The target is a DUF3805 domain-containing protein from Bacteroidota, and the sequence used here may cover just one domain of it.

Target sequence: MRHLISLLLLTGSILQLHAQDPQKVAISTTGCTVEVFCLPGRFDVYDLEDGSTVYADDCEKDGVTYGIYCIRLKNPVTDLKAAEDTMITYLDFLKLDYGIVKGKGYDKGHKLKKDDNTRGIYDTWEDVDKNKWKVKAWTNGNFICVLHVHSNKELPEKKTEIFLEGLRFPGMTNNK

Starting minibinder, 63 residues: MRLKPDPNAPSPDYVEMIARSIIAVIERRGERGDIDPEDARDKAAAAQEELDEFIEAIREAQQ

Computed backbone of the complex, before any changes:
């Protein structure tokens, strides 16, 4: 009887851990993938006048919102410094949409993989409703993708890191 | 002799168009009812004003 109770507790813990695993999903037809803890709906798609395309969606799980804002550039920015500057412009204007009133400041130099051909920026924000945000933006010059996690509660540290670091551009291998 | 501009550096016009994608998203959400339509209108107007100021500052910095 005690051995059966111990086994049930162990199997219960294992099931909870697996139920928290992220799913790998595609961002529409872009060839980009993200690792999510809730399934977004259909991505909203906006065609821009220059032929670029914006893909946006979010989902909420356990009081935490996970959001994706990805732009496929019609005319790639091959200079990564210029692509990073363009990405910063997007972040500045996304703050207006999200109602951001405080930010720690853009932390540059983040990488998805060692020696990748990308630029990554991290920031933390607070919006008008006192929600806490963690944001990472990534560009390879062909895409600019902004991933954000926000809640009125404490953000889940491990899930947040997995989500913000889980973007892969087309042709990018997994971190193994 | 004349130096060519860096063809890969974003122009103010290119930056403005990219930033307008955010305004279009706000307007679409208001039209769909995902957010309050008047709030969407106010946000879009405020974003447009900030975009105009931002683009002016970029153009001044490039002179």
């Amino acid at each position: 009887m005690r051995h059966l109770i111990s086994l049930l507790l162990l199997t219960g813990s294992i099931l909870q851990l697996h139920a928290q695993d992220p799913q790998k999903v595609a961002i529409s037809t872009t060839g980009c993938t993200v690792e999510v803890f809730c399934l977004p709906g259909r991505f909203d798609v906006y065609d821009l006048e220059d032929g670029s395309t914006v893909y946006a969606d979010d989902c909420e799980k356990d009081g935490v919102t996970y959001g994706i804002y990805c732009i496929r550039l019609k005319n790639p920015v091959t200079d990564l410094k210029a692509a990073e500057d363009t990405m910063i412009t997007y972040l500045d204007f996304l703050k207006l949409d999200y109602g951001i009133v405080k930010g720690k400041g853009y932390d540059k130099g983040h990488k998805l993989k060692k020696d990748d051909n990308t630029r990554g920026i991290y920031d933390t924000w607070e919006d008008v409703d006192k929600n806490k945000w963690k944001v990472k933006a990534w560009t390879n010059g062909n895409f600019i993708c902004v991933l954000h996690v926000h809640s009125n509660k404490e953000l889940p540290e491990k899930k947040t890191e997995i989500f913000l670091e889980g973007l892969r551009f087309p042709g990018m291998t997994n971190n193994k | 002799m004349r130096l060519k501009p860096d063809p890969n550096a974003p122009s103010p016009d290119y930056v403005e168009m990219i930033a307008r994608s955010i305004i279009a998203v706000i307007e679409r959400r208001g039209e769909r009812g995902d957010i309050d339509p008047e709030d969407a209108r106010d946000k879009a107007a405020a974003a447009q004003e900030e975009l105009d100021e931002f683009i002016e500052a970029i153009r001044e910095a490039q002179q």

The site spans a target helix bearing Thr86, Thr89, Tyr90, Phe93, Leu96 and Asp97, and neighbouring strands bearing Asp44, Tyr46, Leu48 and Tyr69. It is an aromatic, hydrophobic surface bordered by acidic residues. The binder's first helix lies across both parts, while its second helix meets the target helix. All structures and outcomes here come from comparing computed models, and none is measured.

## Round 1: R20E

R20E reverses a charge on the binder's first helix, and the variant ranks lower than the start. Neither Arg20 nor Glu20 holds a steady contact with the target. Elsewhere, binder Ser21 gains contact with target Val54, and the backbones of binder Ser21 and Ile22 hydrogen-bond to target Tyr69. Binder Lys43 loses its hydrogen bond to the backbone of target Asp97. These mixed, indirect shifts do not clearly explain the result.

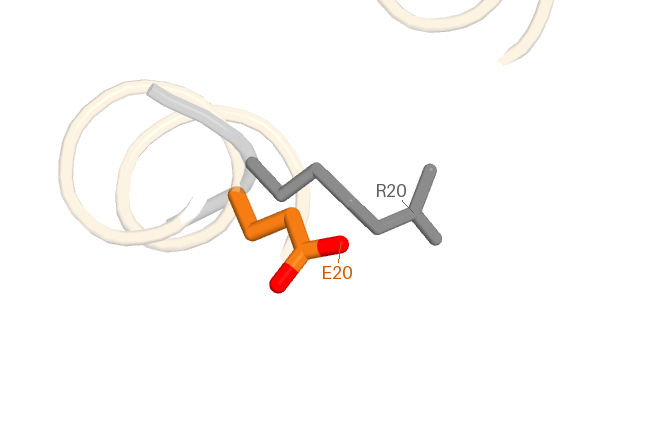
R20E, with the old side chain gray and the new one orange; target residues, blue in close-ups, are too distant to be drawn here. Here and below, any dashes link polar atoms that lie close in one sampled model; a bond that most other predictions lack is treated as absent in the text.

## Round 2: N8F

With N8F, in a binder loop, predicted binding is reduced relative to the start. Asn8 has no consistent target partner, and the variant cannot be placed reliably on the target. An exposed aromatic ring may disturb the loop, but the contacts offer no explanation.

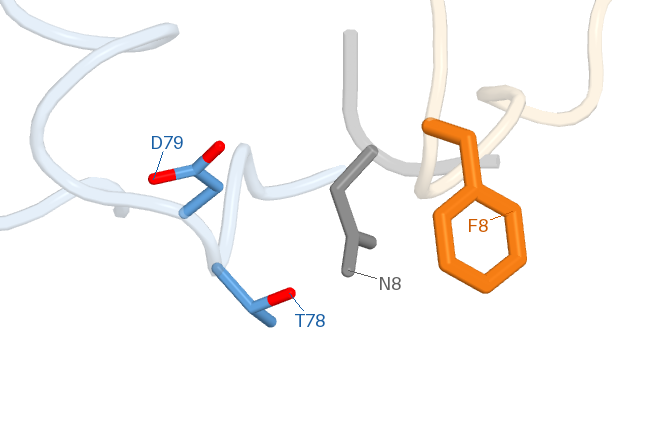
N8F, laid onto the earlier design's pose, with target Thr78 and Asp79.

## Round 3: V25L

V25L lengthens a side chain on the first helix, and predicted affinity decreases. In the start, Val25 rests against the rings of target Tyr46 and Tyr69. The leucine variant has no dependable bound arrangement. Both residues are hydrophobic, so shape is the likely issue: the space by these tyrosines may suit compact valine better.

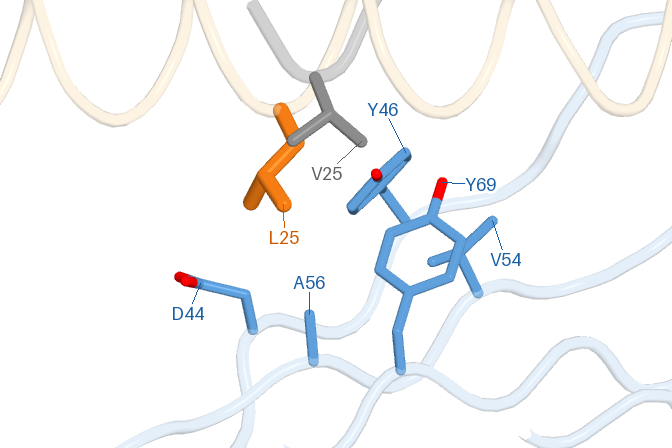
V25L among target Asp44, Tyr46, Val54, Ala56 and Tyr69.

## Round 4: F54L

F54L, on the second helix, ranks lower than the start. Binder Phe54 lies against target Phe93, pairing two aromatic rings. With leucine, the binder's placement is uncertain. Leucine keeps the nonpolar character but plausibly lacks the reach and flat face that this contact needs.

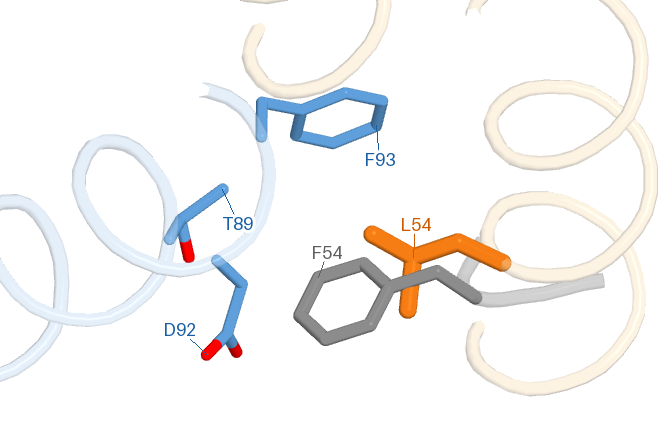
F54L near target Thr89, Asp92 and Phe93.

## Round 5: I18W

Predicted binding is reduced by I18W, on the first helix. Ile18 fits against target Thr86 and Tyr90, one helical turn apart, whereas the tryptophan variant yields no trustworthy complex. The much larger indole ring may crowd a spot where binder and target helices run close together.

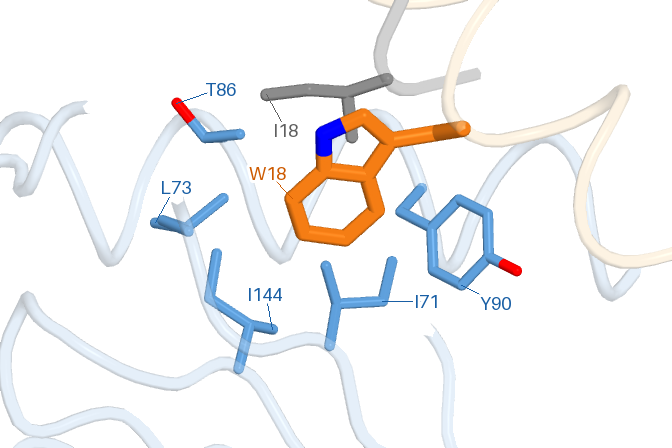
I18W with target Ile71, Leu73, Thr86, Tyr90 and Ile144.

## Round 6: R29N

R29N puts a short, neutral amide on the first helix, and predicted affinity decreases sharply. In the start, Arg29 forms a salt bridge with target Asp97. The variant's position on the target is unresolved. Asparagine has neither the charge nor the length of arginine, which probably matters at this acidic border.

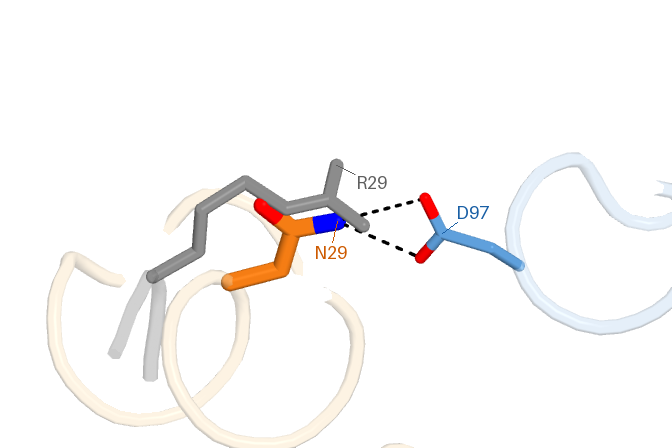
R29N beside target Asp97.

## Round 7: A47L

A47L enlarges a side chain on the second helix and leaves predicted binding essentially unchanged. Ala47 only grazes target Phe93 and Leu96, while Leu47 makes fuller contact with target Leu96 and Asp97. Binder Leu3, Tyr14 and Ser21 also pick up target Leu96, Val77 and Val54, respectively, but the salt bridge from binder Arg29 to target Asp97 disappears. The gains and the loss may offset each other. The start remains the running best.

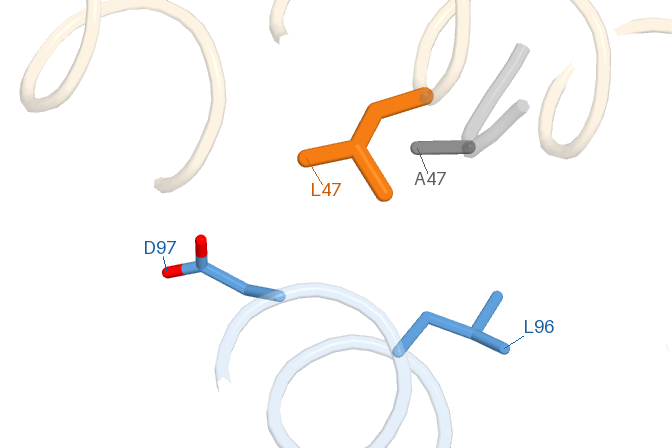
A47L with target Leu96 and Asp97.

## Round 8: S21A

S21A removes a hydroxyl from the first helix, and the design ranks lower. Ser21 sits against target Leu48 in the start, and the alanine variant cannot be positioned with confidence. Because the size change is small, the result suggests a polar role for the hydroxyl, although the starting model shows no hydrogen bond from it to the target.

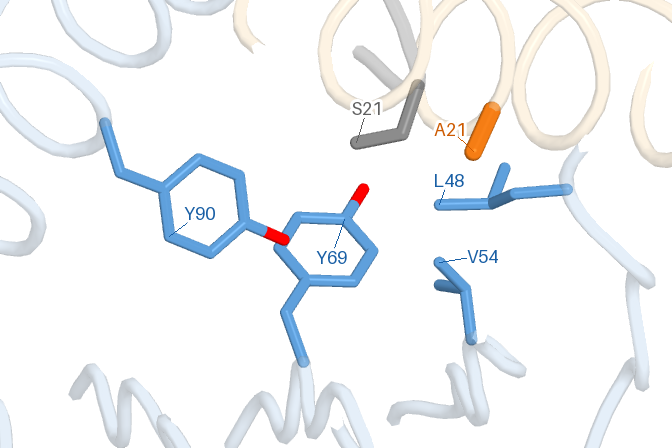
S21A among target Leu48, Val54, Tyr69 and Tyr90.

## Round 9: S21Y

With S21Y at the same position, predicted binding is greatly reduced. Where serine lies next to target Leu48, tyrosine gives no reliable bound model. It retains a hydroxyl but carries it on a bulky ring that probably does not fit. Together with the alanine result, this points to a preference for a side chain that is both small and polar.

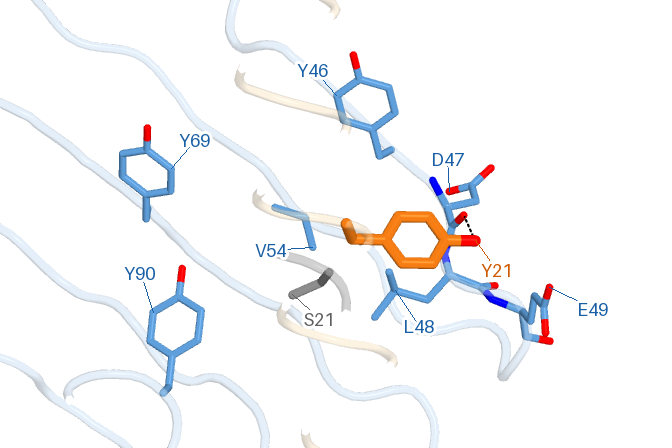
S21Y with nearby target residues, including Tyr46, Leu48, Val54, Tyr69 and Tyr90.

## Round 10: P10D

Predicted affinity decreases with P10D, in the loop before the first helix. Pro10 brushes target Thr86, and the variant's binding geometry is uncertain. Aspartate may loosen a loop that proline holds rigid, or bring unwelcome negative charge near target Asp85. So light a contact cannot settle the cause.

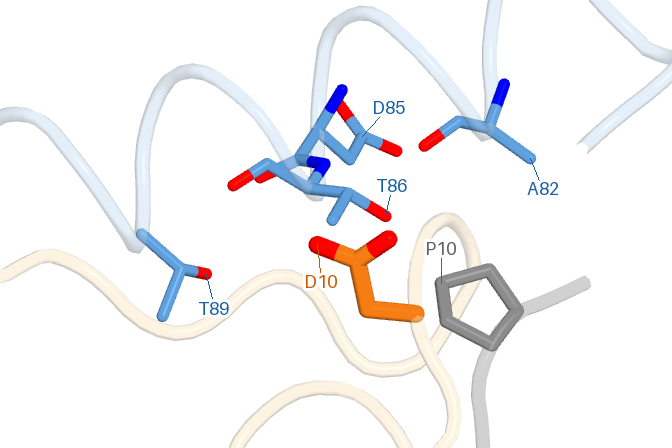
P10D, laid onto the earlier design's pose, with target Ala82, Asp85, Thr86 and Thr89.

## Round 11: F54A

F54A cuts a second-helix side chain back to a methyl group and ranks lower than the start. The ring that meets target Phe93 is gone, and no dependable complex emerges. Leucine and alanine both fall short here, which supports the inference that the aromatic ring itself is useful.

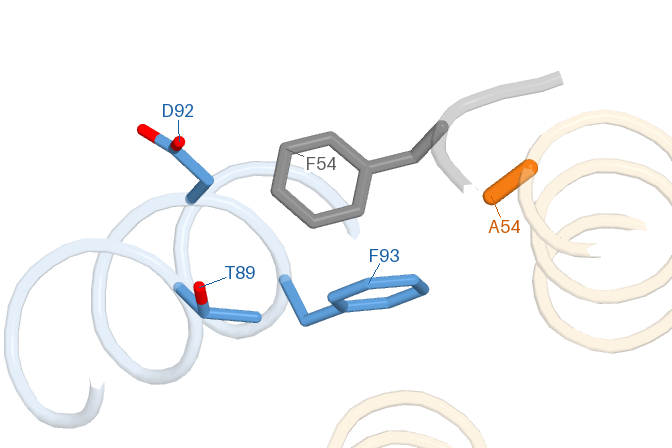
F54A near target Thr89, Asp92 and Phe93.

## Round 12: L51V

L51V, also on the second helix, reduces predicted binding. Leu51 is another of the binder residues surrounding target Phe93, and the valine variant has no well-defined placement. Valine may be too short to reach the ring, and its branching near the backbone is generally less favorable in a helix. No mutation has been carried forward so far.

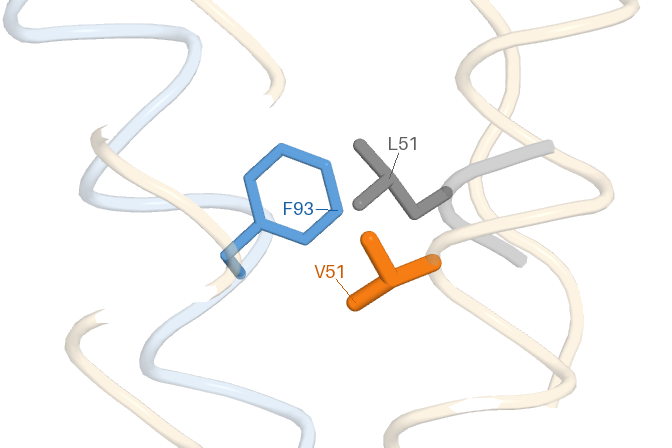
L51V beside target Phe93.

## Round 13: A47I

A47I, on the second helix, greatly improves predicted binding over the start. Where Ala47 only skims target Phe93 and Leu96, Ile47 presses against both and against Asp97. Binder Tyr14, Val15 and Met17 gain contacts with target Val77, Phe93 and Ile71, respectively. Binder Asp34 is no longer close to the like-charged target Asp44, and binder Arg29 trades target Asp97 for Asp58 as its salt-bridge partner.

Leucine at position 47 has the same volume yet leaves the ranking about level, so added bulk alone seems insufficient. Isoleucine branches closer to the backbone and engages target Phe93, which leucine does not, and this may seat both helices better. A47I is carried forward in the new running best.

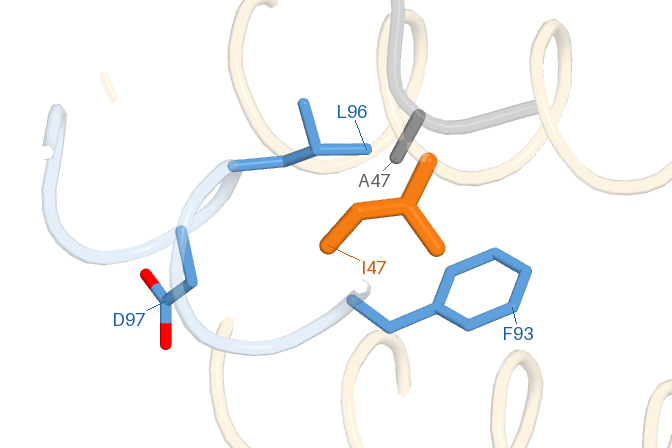
A47I with target Phe93, Leu96 and Asp97.

## Round 14: R29L

R29L, made on the A47I design, ranks far lower than that running best. Arg29 now pairs with target Asp58, and the leucine variant cannot be located reliably on the target. Both a polar and a nonpolar neutral replacement have now been costly, suggesting that this position needs a long, positive side chain whichever aspartate it meets.

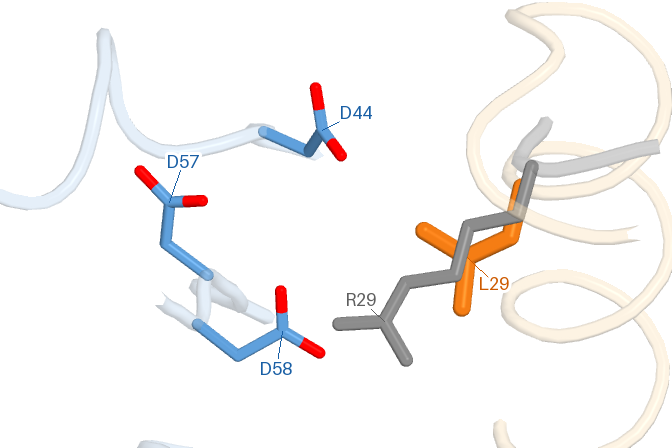
R29L, laid onto the earlier design's pose, with target Asp44, Asp57 and Asp58.

## Round 15: V15Y

Predicted affinity decreases steeply with V15Y, early in the first helix. Val15 touches both target Thr89 and Phe93, while Tyr15 keeps only Thr89. Binder Tyr14 gains contact with target Thr86 but loses its hydrogen bond to the backbone of target Asn75. Binder Met17 and Ser21 also part from target Leu73 and Val54, respectively. The large ring appears to shift the helix and loosen contacts well beyond its own position.

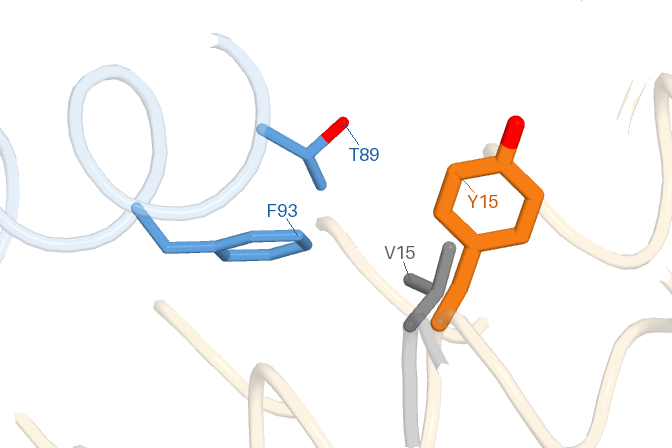
V15Y with target Thr89 and Phe93.

## Round 16: P10K

The loop mutation P10K ranks lower than the running best. In the A47I design, Pro10 rests on target Thr86. Lys10 makes only glancing contact with target Asn75, and binder Met17 loses target Leu73. Since residues of either charge fare worse here, the loss of proline's compact, rigid ring is a likelier cause than the sign of the charge.

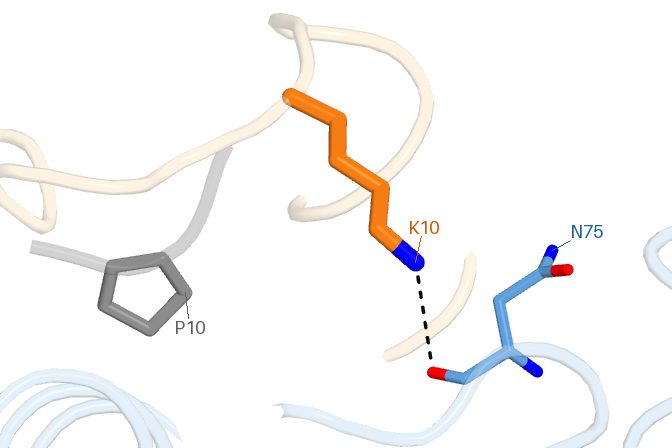
P10K, with the old binder laid onto the new pose, near target Asn75.

## Round 17: R20E

R20E, this time made on the A47I design, increases predicted affinity. Arg20 makes only marginal contact with target Leu48. Glu20 lies against target Leu48 and Glu49 and hydrogen-bonds to the Glu49 backbone. These gains apparently outweigh bringing two negative side chains close together.

In round 1, the same mutation finds no steady partner and ranks lower. The two backgrounds differ only at position 47, so Ile47 plausibly positions the binder where Glu20 can reach the target. R20E is carried forward.

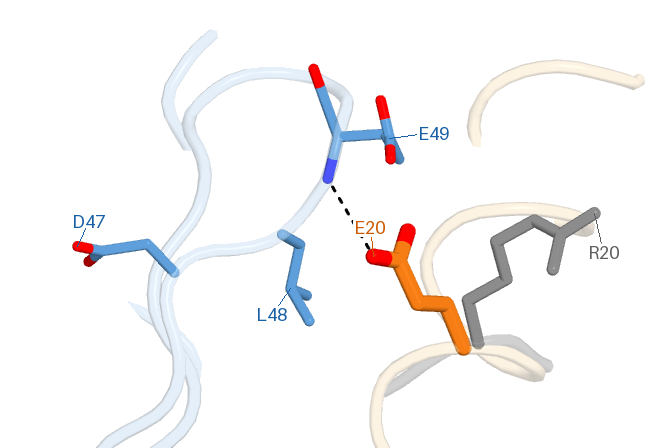
R20E with target Asp47, Leu48 and Glu49.

## The resulting design

The overall best carries A47I and R20E. It ranks far higher than the start, and its interface is predicted with confidence.

Final sequence: MRLKPDPNAPSPDYVEMIAESIIAVIERRGERGDIDPEDARDKAAAIQEELDEFIEAIREAQQ

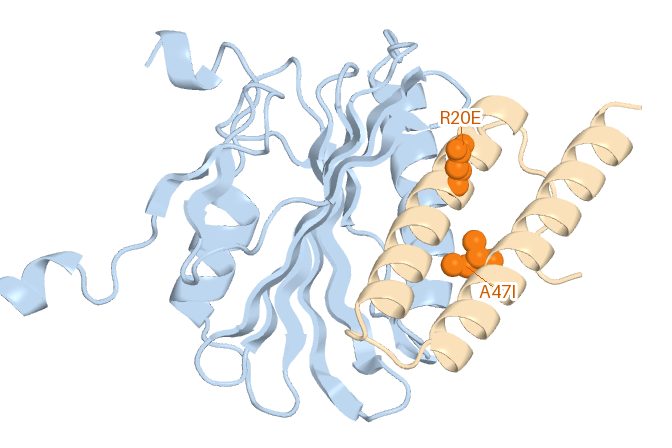
The whole final complex, with the target pale blue, the binder pale orange and the side chains from R20E and A47I as orange spheres.

## What the predictions favor

The predictions favor a closely fitted hydrophobic surface around target Phe93, supplied by binder Val15, Ile18, Ala19, Ile22, Ile47 and Phe54. Isoleucine is preferred to leucine or alanine at binder position 47, and phenylalanine to either at 54. Leucine outranks valine at 51 in the starting background, although Leu51 is not among the final contacts.

Toward the target's strands, the models favor compact valine at binder position 25 and small, polar serine at 21, which hydrogen-bonds to target Tyr90 in the final complex. The acidic border suits long, positive side chains: binder Arg29, Arg32 and Lys43 pair with target Asp58, Asp44 and Asp97, respectively, though only Arg29 is tested by mutation. Glutamate at binder position 20 is favored alongside Ile47 but not Ala47.

On the binder, the predictions argue against bulky aromatics at 15, 18 and 21, a neutral residue at 29, a charge in place of Pro10, and phenylalanine at loop position 8.